Target, a bacterial tautomerase: MPIVTLTVLQGRSIDFKNAVFNATHQALVKSGVHQNDTFHRVIELSEDDFRFHPTFPDVKTQRTKEFVLIEILLGTGRSVKVKKEILSNTIRSLSQQGFDSENIMVVFQDIPWENWSPAGGRMPHG

Starting binder, a nanobody numbered sequentially along its chain: QVQLQESGGGLVQAGGSLRLSCAASAAVSSLYYMGWYRQAPGKERAAAAAAVNGRTIYAADSVKGRFTISRDNAKNTVYLQMNSLKPEDTAVYYCAARRESPSITLYWGQGTQVTVSS

Co-folded model of the target and the binder:
């Protein structure tokens, strides 16, 4: 059950946010996540509260106000190969929609399955 | 708000070259993202190559090393240079662009037909 969190500067339009949510979600679905497994949120920060370096490390263009941090909280057990596939599919989709992939930072966060309670105080893996 | 018009399509033999042009109603130096897309018969429109601020950031595997985006600020035009053309490159080609903005909505041209004969 992934939780997808976007961090962006304030002022991004709904179509910007939805494009990132949808690209990430479709990449997760292709990896075996159920299509209804939709737990997505956006954090919007002012310029005073969100710093990111324009070129570090080795950015080929330049990060701009379109910078997006994508954090994907996952249950453990996905290989690096699977994470690379999720990443590449997300980035390909966004690049084709007019995003510069150098503005996109992705972090995978693995959480043991026993630490999940999706509803009702139930722990299906605990 | 940005009007785009493609030109330069036509019939070309396999192995040949063709240069597509995209005239813009705004200065091309002000366009953040510029891309060339194509739609082959029976397929969905897909990106062939794209650039941000004049630097190529994407090229489809099928066109890498053969297609190059460039721009000419004096002529207010973006180009797609297509070399070593193959019959599989036959498609309607569209240019698309946008300024840096809160939205990622692209402005589209109307398309130009490229037909590559064997």
């Amino acid at each position: 059950m992934p939780i997808v969190t976007l961090t962006v500067l304030q002022g991004r339009s709904i179509d910007f946010k939805n494009a990132v949510f949808n690209a990430t979600h479709q990449a997760l679905v292709k990896s075996g996540v159920h299509q209804n497994d939709t737990f997505h949120r956006v954090i919007e920060l002012s310029e005073d509260d969100f710093r990111f370096h324009p070129t570090f490390p080795d950015v080929k263009t330049q990060r701009t106000k379109e910078f997006v941090l994508i954090e994907i909280l996952l249950g453990t057990g996905r290989s690096v190969k699977v994470k690379k596939e999720i990443l590449s599919n997300t980035i390909r989709s966004l690049s084709q929609q007019g995003f510069d992939s150098e503005n996109i930072m992705v972090v995978f966060q693995d959480i043991p399955w026993e630490n999940w309670s999706p509803a009702g105080g139930r722990m299906p893996h605990g | 708000q940005v009007q785009l018009q493609e030109s330069g399509g036509g019939l070309v033999q396999a192995g040949g070259s063709l240069r597509l042009s995209c005239a813009a109603s705004a200065a091309v130096s002000s366009l953040y993202y510029m891309g060339w897309y194509r739609q082959a018969p029976g397929k969905e429109r897909a990106a062939a190559a794209a650039a941000v601020n004049g630097r190529t950031i994407y090229a489809a595997d099928s066109v890498k090393g053969r297609f190059t985006i460039s721009r000419d600020n004096a002529k207010n035009t973006v180009y797609l240079q297509m070399n070593s053309l193959k019959p599989e490159d036959t498609a309607v080609y569209y240019c698309a662009a946008r300024r840096e903005s809160p939205s990622i909505t692209l402005y589209w041209g109307q398309g130009t037909q490229v037909t590559v004969s064997s």

The site comprised target loop residues 10–13, 60–62, 64, 66 and 97–100, with neighboring helical residues including Phe16, Ser95 and Gln96. The nanobody's CDR3 lay along Arg12, Ser13 and Glu66, its CDR2 faced Asp100, and its CDR1 and framework reached Ser95 and Gln96. All structures and binding effects described here were computed, and none was measured in a laboratory.

Trial 1 put tyrosine in place of Ile104 in CDR3, and the calculation strongly disfavored it. The isoleucine had packed against target Phe16 and Phe99, whereas the variant could not be placed reliably. A large ring with a polar tip may fit this hydrophobic patch poorly.

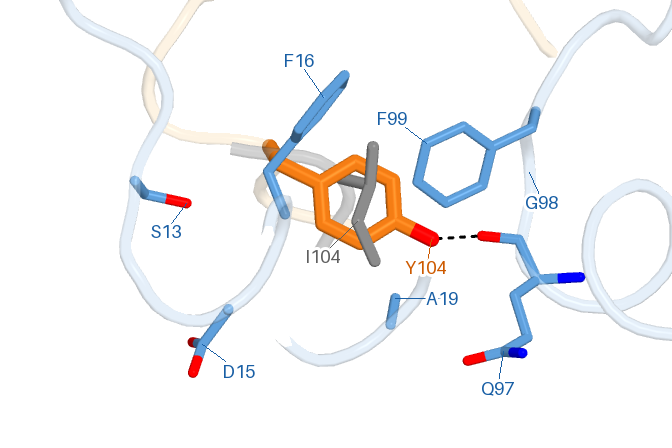
Tyrosine in place of Ile104 near target Phe16 and Phe99, with the old side chain gray, the new one orange and target residues blue. In every panel, a dashed line is a polar contact in that particular model; only those that persist from model to model count as bonds in the text.

Trial 2, with threonine in place of Val52 in CDR2 and lysine in place of Pro102 in CDR3, ranked better. Threonine kept valine's packing on target Asp100 and added a hydrogen bond, as a hydroxyl beside a carboxylate can. Lysine preserved the backbone bonds to target Ser13 and also lay against Gly11 and Arg12. Either could have helped, and both entered the baseline.

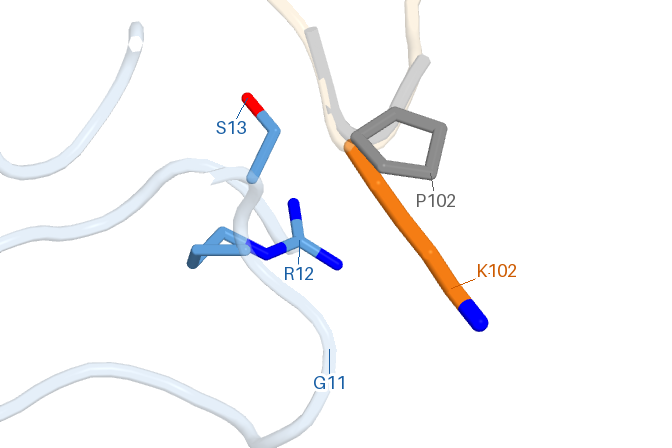
Lysine in place of Pro102, beside target Gly11, Arg12 and Ser13.

Trial 3 combined phenylalanine in place of Tyr33, arginine in place of Tyr58 and valine in place of Ile104, and was far less likely to bind, by the model. No dependable pose emerged. The swaps removed the CDR1 hydroxyl bonded to target Ser95's backbone, replaced the CDR2 ring resting on Ser95 and Gln96, and shortened the side chain against Phe16 and Phe99. Their effects could not be separated.

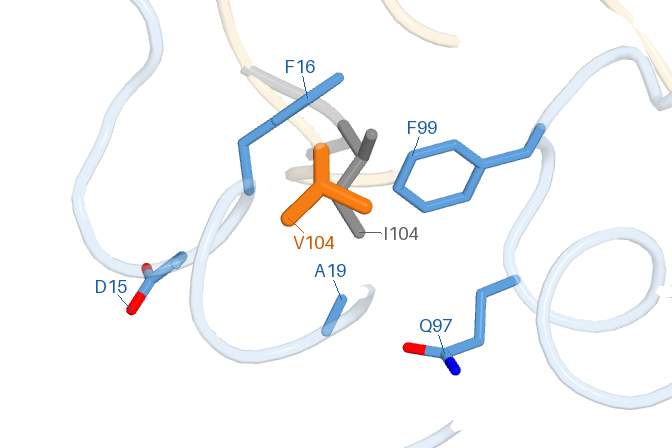
Valine in place of Ile104, near target Asp15, Phe16 and Phe99.

Glutamate in place of Ile57, in trial 4, was favored by the calculation. The CDR2 isoleucine had only packed on target Asp100; glutamate hydrogen-bonded to target Ser95 and to both the side chain and backbone of target Ser101. Nearby, binder Tyr32 gained a bond to Asp100 and Tyr58 reached target Arg92, while Thr52 and Arg55 lost hydrogen bonds. The serine bonds apparently outweighed those losses and the like charge of Asp100. Glu57 was carried forward.

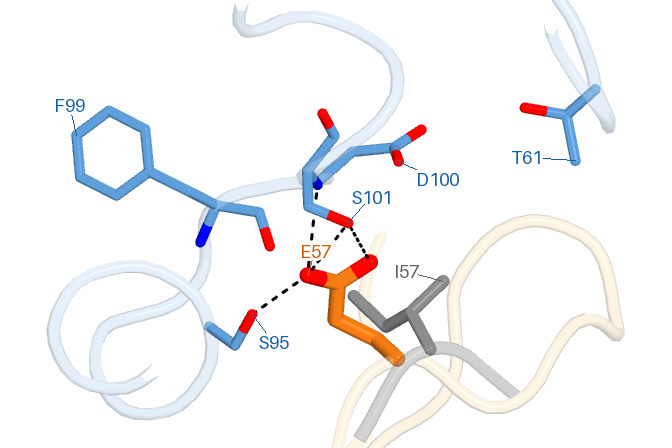
Glutamate in place of Ile57, among target Ser95, Asp100 and Ser101.

In trial 5, phenylalanine in place of both Tyr58 and Ile104 ranked far worse, leaving the pose uncertain. Tyr58 had rested on target Arg92, Ser95 and Gln96, and lost only its hydroxyl. The ring at 104 may have crowded target Phe16 and Phe99, as suspected for tyrosine, but neither swap was isolated.

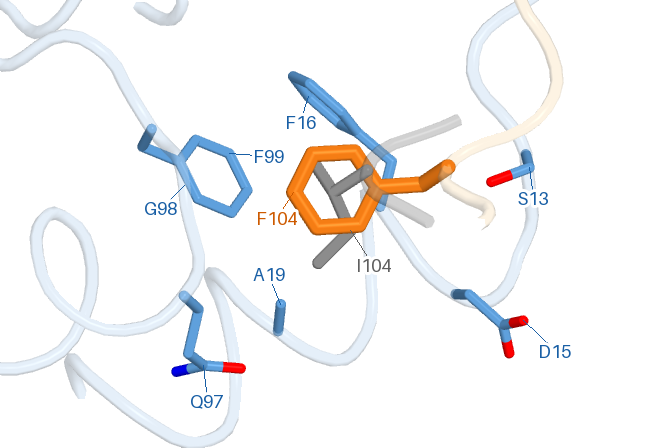
Phenylalanine in place of Ile104, near target Phe16 and Phe99.

Trial 6 put leucine in place of both Ser101 and Ile104 in CDR3 and was heavily disfavored, with no reliable complex. The serine's backbone had bonded to target Arg12 and Glu66. Leucine added bulk there and moved the branch point at 104, and either change might have unsettled the loop.

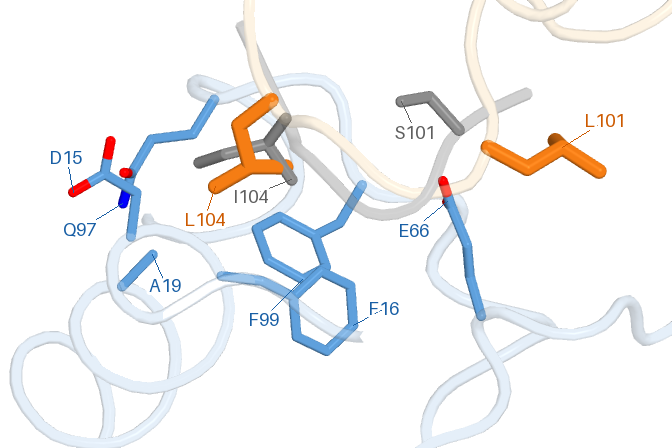
Leucines in place of Ser101 and Ile104, with target Phe16, Glu66 and Phe99.

Threonine in place of Ala59, in trial 7, left the ranking essentially unchanged. Neither side chain at this CDR2 position made lasting contact with the target, and the baseline kept alanine.

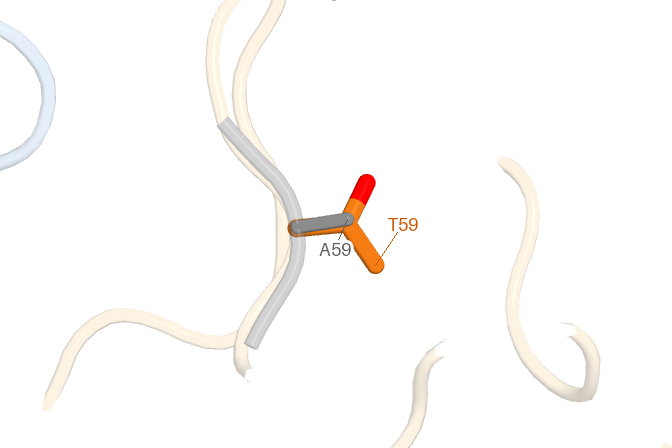
Threonine in place of Ala59, with no target residue near enough to draw.

With glutamine in place of Asn53 in CDR2, trial 8 was much less likely to bind, by the model. Asparagine had only grazed target Thr61 and Asp100, yet the longer amide yielded no trustworthy pose. Such slight contacts did not explain the drop.

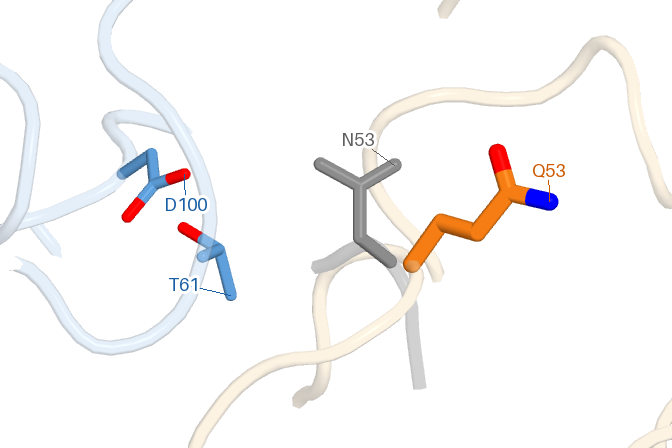
Glutamine in place of Asn53, near target Thr61 and Asp100.

Trial 9 introduced asparagine in place of Tyr32, glutamine in place of Ala50 and tyrosine in place of Arg98; it ranked far worse and could not be positioned with confidence. Tyr32 in CDR1 had bonded to target Asp100 and Asn103, and Ala50 in CDR2 had brushed Ser95. Arg98 in CDR3 had formed a salt bridge with target Glu66 and bonded to Gly98's backbone. Losing that charge was one plausible cause.

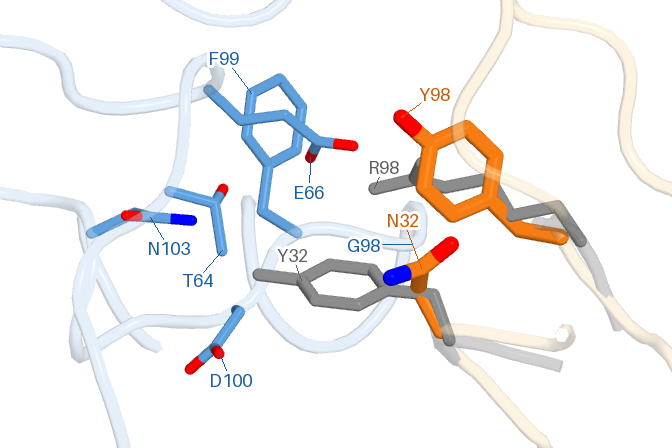
Asparagine in place of Tyr32 and tyrosine in place of Arg98, laid onto the earlier pose near target Glu66, Gly98 and Asp100.

Trial 10 brought valine in place of Tyr32, glutamine in place of Asn53 and proline in place of Glu100, and the calculation favored it. Valine gave up the tyrosine's bonds. Proline in CDR3 gave up a bond to target Thr64 but removed a negative charge beside Glu66; both new residues only skimmed Glu66, and binder Ser101 lost its bond there. Gln53 now hydrogen-bonded to target Thr61, Asp100 and the backbone of Gln62. Since glutamine alone had been strongly disfavored, its effect seemed to depend on the accompanying swaps, perhaps because removing Tyr32 freed room around Asp100. All three joined the baseline.

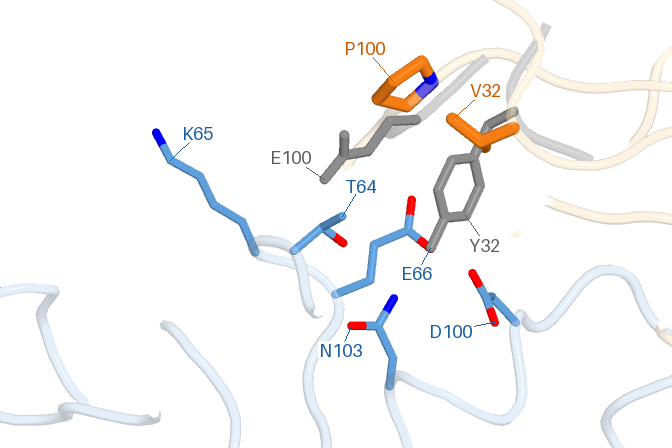
Valine in place of Tyr32 and proline in place of Glu100, near target Thr64, Glu66 and Asp100.

Tyrosine in place of Glu57 ranked far worse in trial 11, and no pose was convincing. The ring presumably could not reproduce the carboxylate's bonds to target Ser95 and Ser101, consistent with glutamate's earlier advantage over isoleucine.

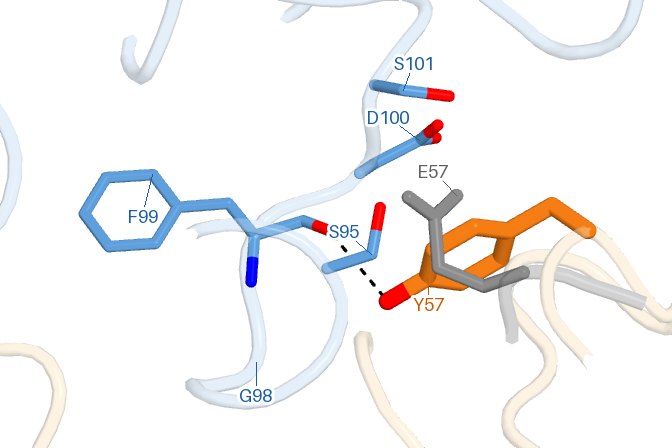
Tyrosine in place of Glu57, near target Ser95, Asp100 and Ser101.

Trial 12, with threonine in place of Val32, valine in place of Tyr58 and arginine in place of Ser103, was sharply disfavored and its placement unresolved. Val32 and CDR3's Ser103 had been marginal contacts, at target Glu66 and Ser13 respectively. Removing Tyr58's broad face from the target helix was a likely cost, though not tested alone.

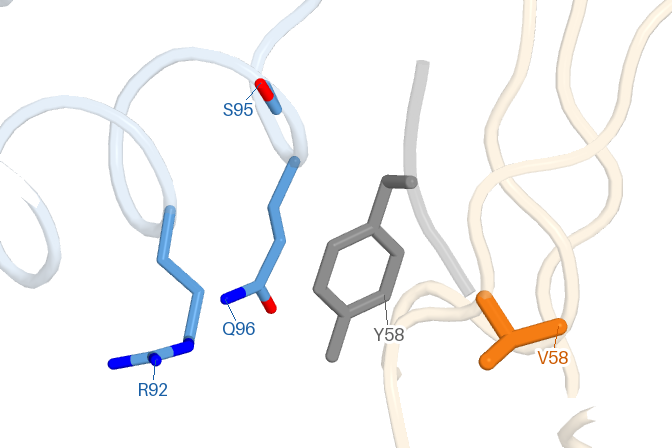
Valine in place of Tyr58, laid onto the earlier pose beside target Arg92, Ser95 and Gln96.

In trial 13, phenylalanine in place of Leu31 in CDR1 and alanine in place of Thr56 in CDR2 made binding far less likely, by the model. Neither position steadily touched the target, before or after. Binder Tyr58 gained a bond to target Gln96, but Tyr33 lost its packing on Phe99 and Ile104 on Phe16, suggesting an indirect effect.

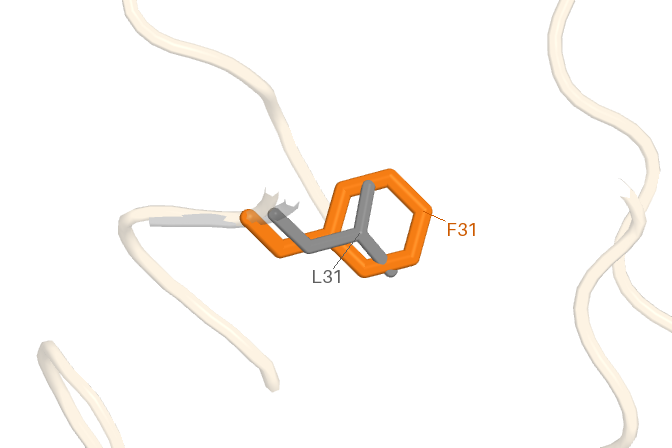
Phenylalanine in place of Leu31, with no target residue within drawing range.

Trial 14 used tryptophan in place of Tyr58, aspartate in place of Ser101 and glycine in place of Lys102, and ranked much worse. Tryptophan retained target Gln96 but lost Arg92 and Ser95, and aspartate lost the backbone bond to Arg12. Glycine kept the bonds to Ser13 but had no side chain to lay against Gly11 and Arg12. Despite small gains, including Thr52's restored bond to target Asp100, the interface thinned at several points, so no single swap could be blamed.

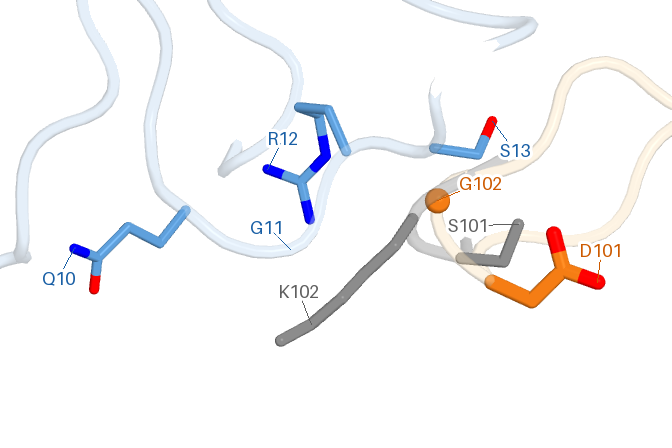
Aspartate in place of Ser101 and glycine in place of Lys102, along target Gln10 to Ser13.

The calculation strongly disfavored trial 15: isoleucine in place of Tyr33, phenylalanine in place of Thr52 and lysine in place of Arg98. No credible pose was found. Isoleucine could not supply Tyr33's bond to target Ser95, and phenylalanine set a bulky ring beside Asp100. Lysine kept the charge but may not have spanned Glu66 and Gly98 as arginine had. Any of these could have contributed.

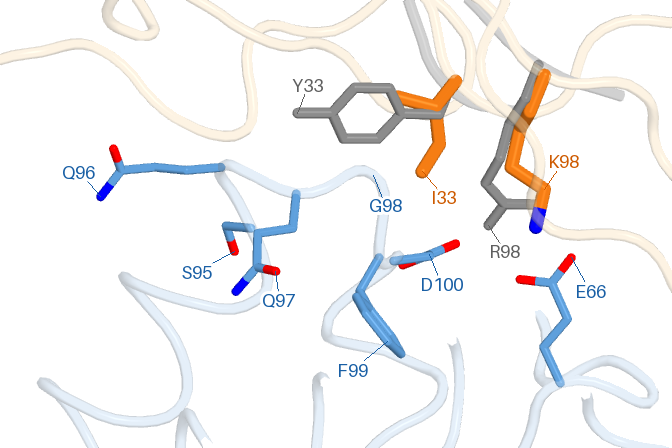
Isoleucine in place of Tyr33 and lysine in place of Arg98, laid onto the earlier pose near target Glu66, Ser95 and Gly98.

Trial 16, phenylalanine in place of Leu31 alone, ranked far worse, so this swap could have accounted for trial 13. The position still made no steady target contact, yet binder Tyr33 again lost its packing on target Phe99, and Glu57 lost packing on Ser95. The ring may have shifted CDR1.

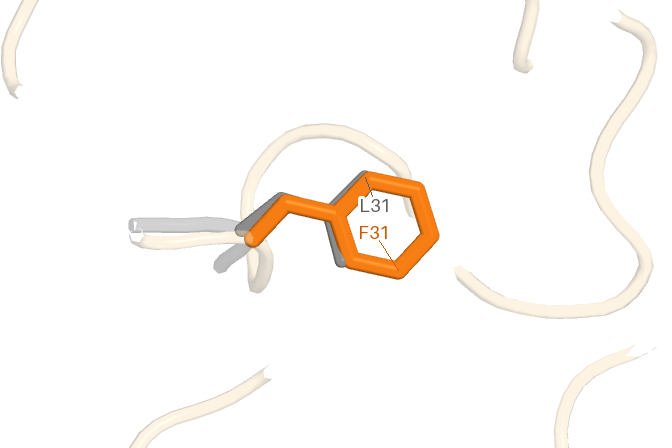
Phenylalanine in place of Leu31, with no target residue close enough to show.

The best design was that of trial 10, carrying Val32, Thr52, Gln53, Glu57, Pro100 and Lys102. It ranked far better than the start, with a confidently predicted interface.

Final binder: QVQLQESGGGLVQAGGSLRLSCAASAAVSSLVYMGWYRQAPGKERAAAAAATQGRTEYAADSVKGRFTISRDNAKNTVYLQMNSLKPEDTAVYYCAARRPSKSITLYWGQGTQVTVSS

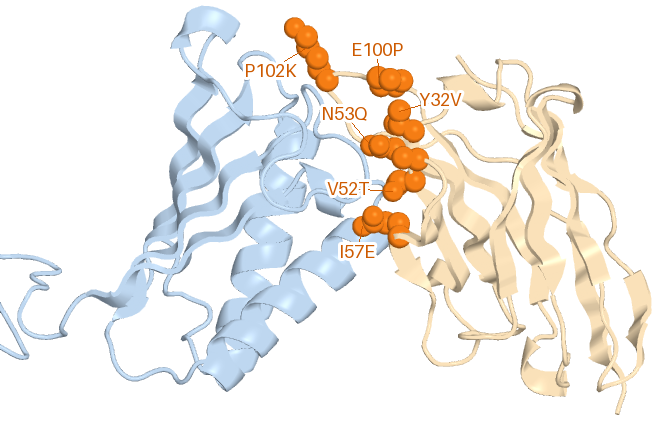
The final complex, with the target pale blue, the binder pale orange and side chains differing from the start as orange spheres.

The predictions favored polar CDR2 side chains around target Asp100: a small threonine at 52, arginine at 55 for a salt bridge, and glutamate at 57 to bond with target Ser95 and Ser101. Glutamine at 53 was favored only alongside Val32 and Pro100. The best design also retained tyrosines at 33, 37 and 58 against target Ser95 and Gln96, Arg98 opposite Glu66, backbone bonds from positions 101 and 102 to Arg12 and Ser13, and Ile104 against Phe16 and Phe99. Every variant replacing Tyr33, Tyr58, Arg98, Ser101 or Ile104 ranked far worse, although mostly in combined swaps. The clearest things to avoid were tyrosine at 57 or 104 and phenylalanine at 31, even though that position made no steady contact with the target.